A nanobody against phosphoglycerate kinase

The nanobody covers a patch of phosphoglycerate kinase made of strands, the end of a helix and nearby loops, where threonines and aromatic rings lie among charged side chains. All structures and binding outcomes here are computed, and none has been measured.

Target sequence: MGLDMYAVKTRTDVRDRTQELFFYWRKHPNLHGWMFKLHSARTGQVDPFDFNQVPVFLGLDDLDALEQAVLNDDLPYTQGFFFGESDPDRAEEDLDFIAQARALINDGWDVFYNSWW

Starting nanobody: EVQLVESGGGLVRAGGSLRLSCAASLRTSDDRIKLLGWFRQDPGKEREFVAAITRAFNFTSYPDSVKGRFTISKDNARNAVYLQMNNLKPEDTAVYYCAVSDNYEYKPEDFKYWGQGTQVTVSS

Residues are numbered sequentially along each chain, without an antibody numbering scheme. All mutations are in the binder. Each design is compared with the parent, the best design so far, and its mutations are kept only if it ranks higher.

What does Y104->S do in CDR3, where the binder's tyrosine packs against target F57 and D110 and hydrogen-bonds to D110? It is predicted to weaken binding greatly, and no reliable pose emerges. Serine keeps a hydroxyl, but probably cannot reach as far or replace the ring's packing.

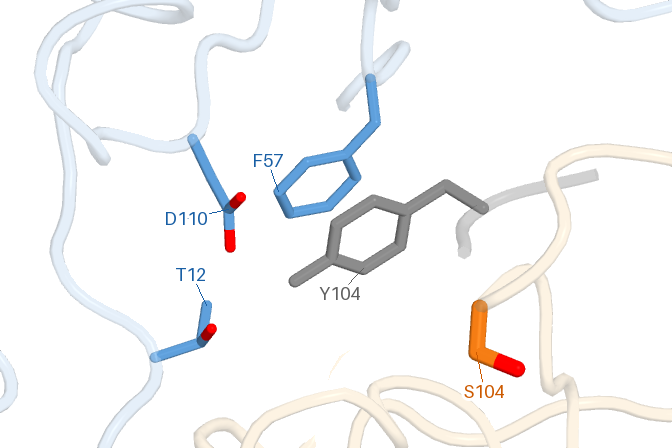
Y104->S near target T12, F57 and D110, with the old side chain gray, the new one orange and target residues blue. Only one of the repeated predictions is pictured each time, with dashes for its possible hydrogen bonds; the description keeps to bonds found in a majority of the models.

The binder has its own F57, in CDR2, resting on target T10, T12, R17 and Q19. How does F57->K fare? It ranks far lower, with no convincing placement on the target. A positive charge beside target R17 may be unwelcome.

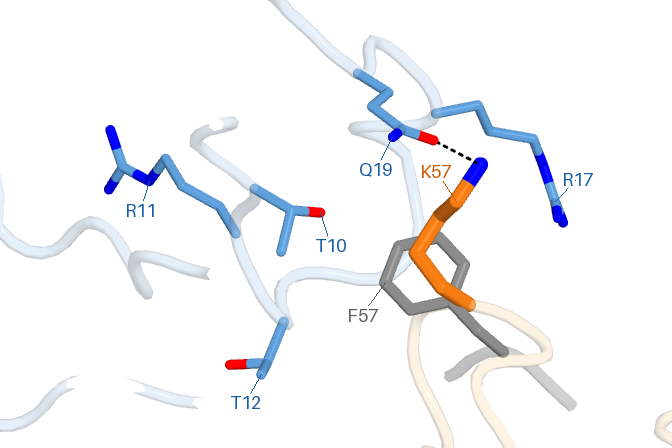
F57->K with target T10, T12, R17 and Q19.

What if F57->A simply removes that ring from the same four target residues? The modelled interaction gets weaker. Alanine only grazes target Q19 and F57. Binder Y104 gains a backbone hydrogen bond with target R42, but binder K34 and D64 lose hydrogen bonds to target T12 and G44, and binder D31 stops packing on target D13. Lost packing with little to replace it is the likely cost.

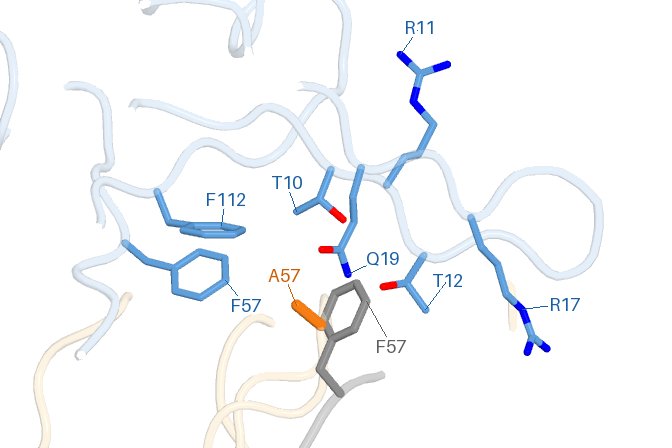
F57->A with target T10, T12, R17, Q19 and F57.

In CDR3, binder Y106 lies against R42 and T43 of the target helix. What comes of Y106->R? This design is predicted to bind much worse, and its pose is uncertain. Repulsion between the new arginine and target R42 is a plausible cause.

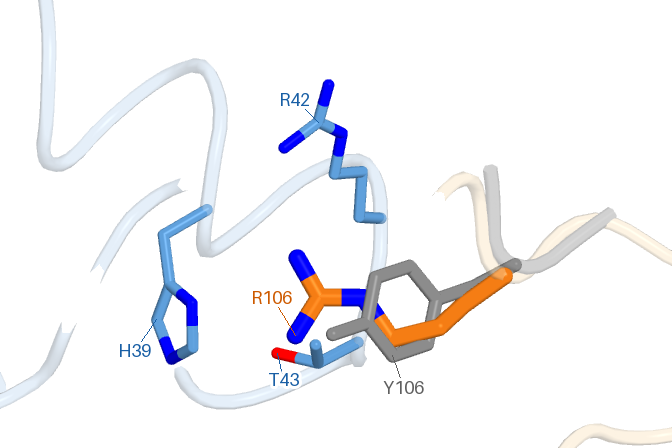
Y106->R beside target H39, R42 and T43.

How does F57->R + Y104->F + Y106->R perform, changing the binder rings that touch target T10, T12, R17 and Q19, target F57 and D110, and target R42 and T43, respectively? It ranks far lower and finds no dependable pose. Y106->R did as much alone, so the cost of losing the Y104 hydroxyl cannot be read here.

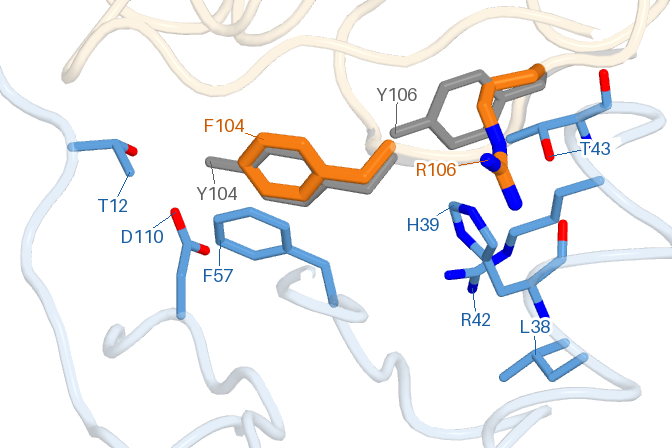
Y104->F and Y106->R with target R42, T43, F57 and D110.

What happens when Y106->V sets a small, branched side chain where the tyrosine meets target R42 and T43? The modelled interaction gets much weaker, leaving the binding position unresolved. Valine is neutral, so charge cannot be the whole story here; it may be too short or too nonpolar.

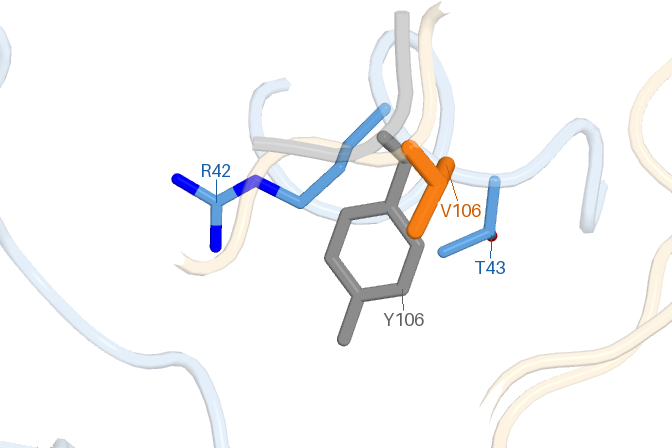
Y106->V next to target R42 and T43.

Binder A56, in CDR2, packs on target T12. What is the effect of A56->D? It is predicted to diminish binding sharply, and no pose can be trusted. The carboxylate may be hard to bury against a strand that also carries the acidic target D13.

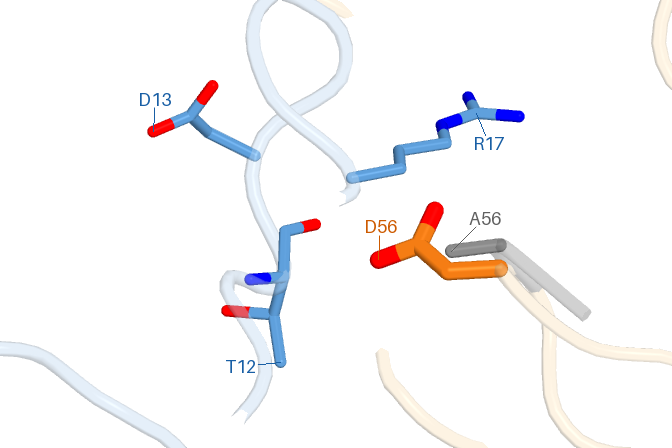
A56->D near target T12, D13 and R17.

How does Y106->L, another substitute for the ring on target R42 and T43, compare with the parent? It ranks far lower, without a well-defined complex. Leucine is longer than valine yet fares similarly, suggesting that hydrophobic bulk alone does not suit these polar neighbors.

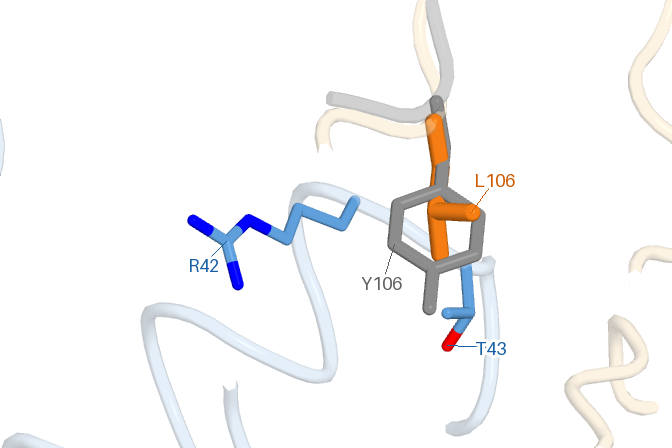
Y106->L next to target R42 and T43.

In CDR1, binder T28 brushes target V14, while binder K34 hydrogen-bonds to target T12 and forms a salt bridge with target D110. What follows from T28->F + K34->R + Y104->L, which also replaces the tyrosine on target F57 and D110? Predicted binding is much worse, with no credible pose. Losing Y104 is a suspect, given the serine result, but no mutation is isolated.

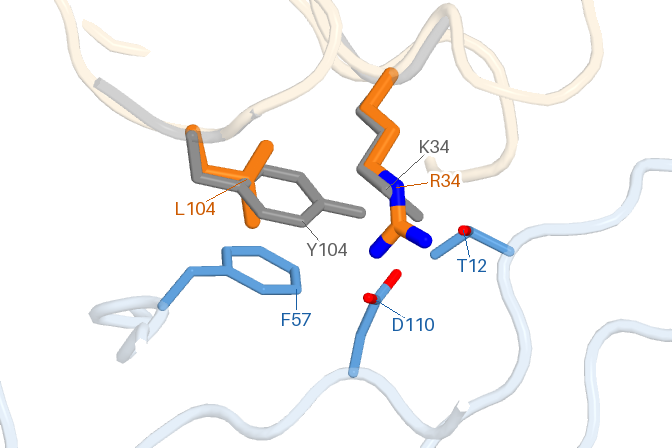
Y104->L and K34->R with target T12, F57 and D110.

What about K34->I + A56->I + F57->I, at three binder positions that all touch target T12, with K34 also paired to target D110? The design ranks far lower and cannot be placed with confidence. Three branched hydrophobic side chains might crowd this polar strand, though their effects cannot be separated.

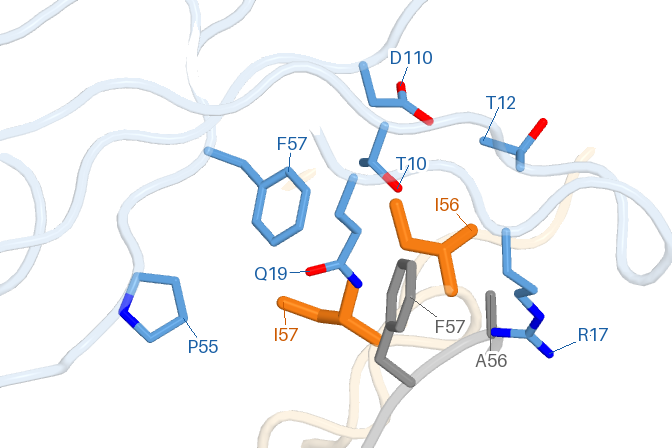
F57->I and A56->I with target T10, T12, R17 and Q19.

Binder S61, in CDR2, makes only glancing contact with target H39 and T43. How does S61->R turn out? The mutation is predicted to weaken binding severely, and the pose becomes unreliable. Such light contacts do not explain this, though there may be no room for arginine.

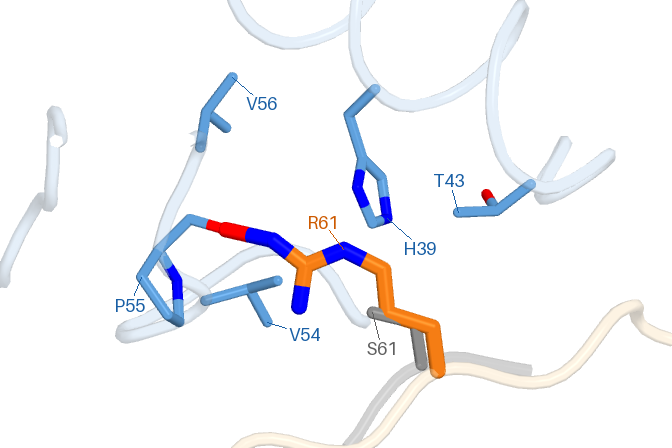
S61->R near target H39, T43 and P55.

In CDR2, binder T54 skims target F57, and binder F59 packs on target P55, F57 and F112. Where does T54->S + F59->A + Y104->I rank, with the tyrosine on target F57 and D110 changed too? Far below the parent, and with no settled pose. Removing two rings around target F57 probably strips away important packing, but the blame cannot be divided.

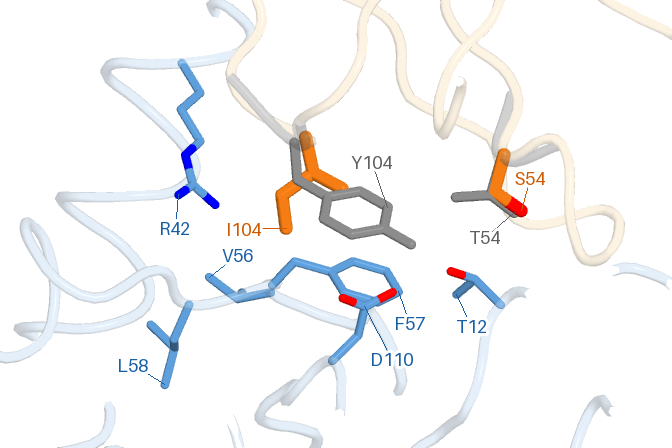
Y104->I and T54->S with target F57, L58 and D110.

What results from T28->N + A56->M + F59->N, which alters the binder's light touch on target V14, its packing on target T12 and its ring on target P55, F57 and F112? The modelled interaction gets far weaker, and no clear complex forms. Asparagine may suit that hydrophobic patch poorly, or methionine may be too long.

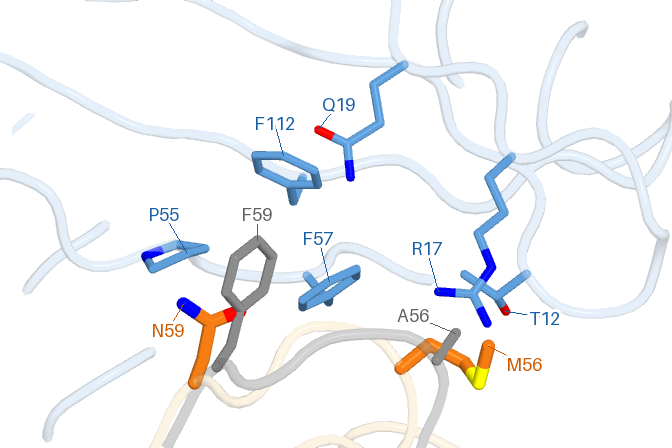
A56->M and F59->N with target T12, P55, F57 and F112.

What does K34->V do, replacing the lysine that bonds to target T12 and D110? Predicted binding is about unchanged, so the parent stays. Valine packs on target T12, while binder R32 also packs there and takes over the salt bridge to target D110. Binder D31 and K67 lose packing on target D13 and D50. The stand-in arginine probably explains the tolerance.

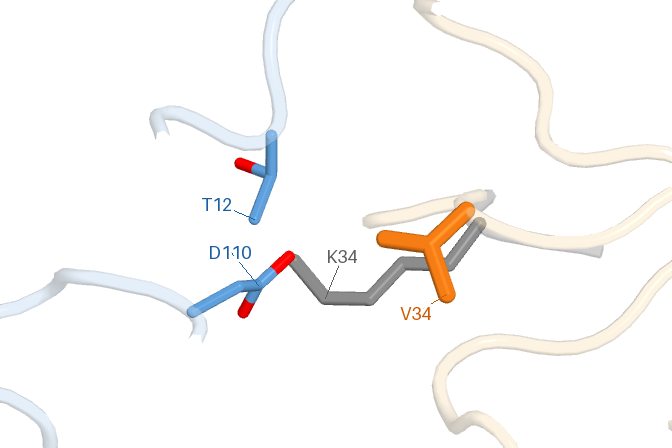
K34->V with target T12 and D110.

How does K34->R + A56->V + F57->S fare, changing the binder's lysine on target T12 and D110, its alanine on target T12 and its ring on target T10, T12, R17 and Q19? It is predicted to bind better and becomes the parent.

The pose shifts. Binder R34 keeps the salt bridge to target D110 and hydrogen-bonds to the backbone of target I105 and W109. Binder V56 packs on target R11 and D110 and makes a backbone-to-backbone hydrogen bond with target T12. Binder S57 packs on target T10 and D110, forms backbone hydrogen bonds with target T12, R17 and D110, and makes a further hydrogen bond to D110.

Elsewhere, binder Y104 gains packing on target L58 and G59 and a backbone hydrogen bond with target R42. Binder F49 leaves target T43, and binder D31 moves away from the like-charged target D13. The new hydrogen bonds plausibly repay the loss of the ring, but credit belongs to the three mutations together.

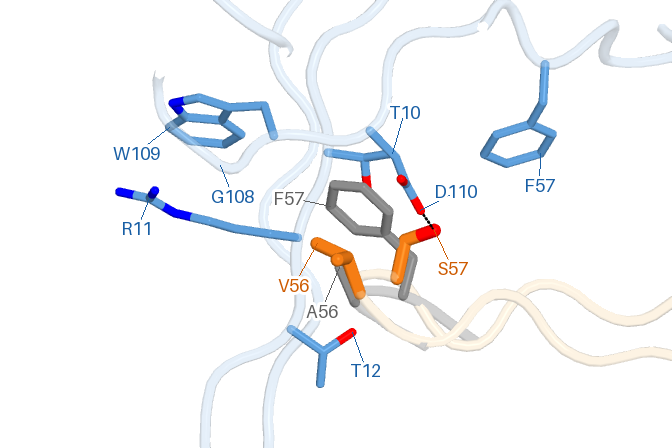
F57->S and A56->V with target T10, R11, T12 and D110.

On this parent, what does Y106->Q do to the tyrosine that began against target R42 and T43? It is predicted to boost binding, and it is kept. Glutamine packs on target R42 alone. A neutral, polar side chain may suit that arginine, although no new hydrogen bond appears to explain the gain. The other substitutions here were made before the pose shifted, so the setting may matter too.

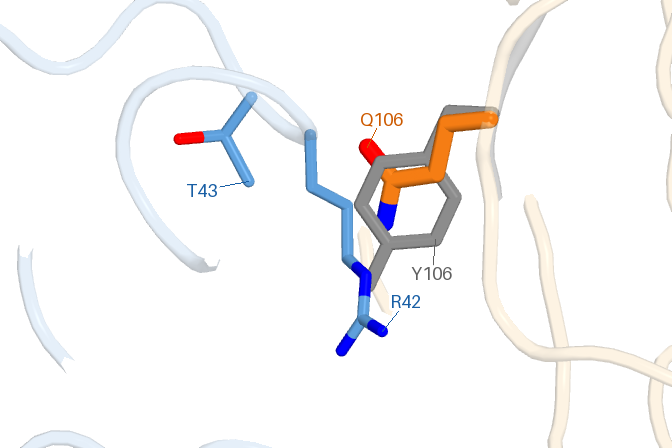
Y106->Q next to target R42 and T43.

The best design overall carries K34->R + A56->V + F57->S + Y106->Q. It ranks far higher than the starting nanobody, and its modelled interface is confident.

Final nanobody: EVQLVESGGGLVRAGGSLRLSCAASLRTSDDRIRLLGWFRQDPGKEREFVAAITRVSNFTSYPDSVKGRFTISKDNARNAVYLQMNNLKPEDTAVYYCAVSDNYEQKPEDFKYWGQGTQVTVSS

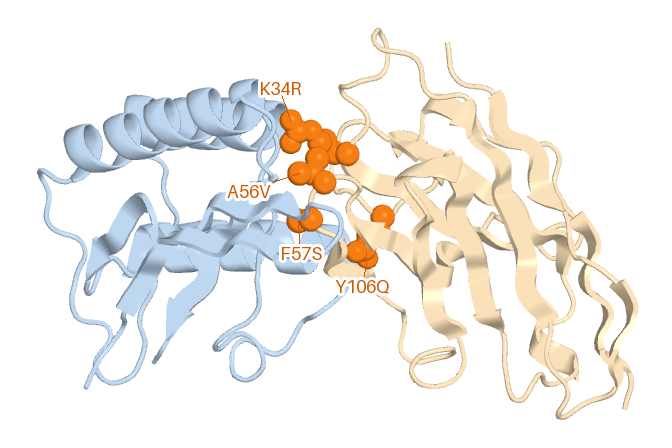
The final complex, with the target pale blue, the binder pale orange and the mutated side chains as orange spheres.

The predictions favor a binder that surrounds target D110 with partners: a positive side chain, here R34, and hydrogen bonds from S57 and Y104. They favor keeping binder Y104 and F59 as rings against target F57, although F59 was only changed alongside other residues. Compact V56 and S57, introduced together with R34, suit the target strand around T12. At target R42, the favored arrangement is a salt bridge from binder E105 with neutral, polar Q106 beside it.

Judging from the starting pose, the predictions argue against an acid at binder position 56, a positive charge at 57, 61 or 106, valine or leucine at 106, and shrinking Y104 or F57 without supplying other contacts.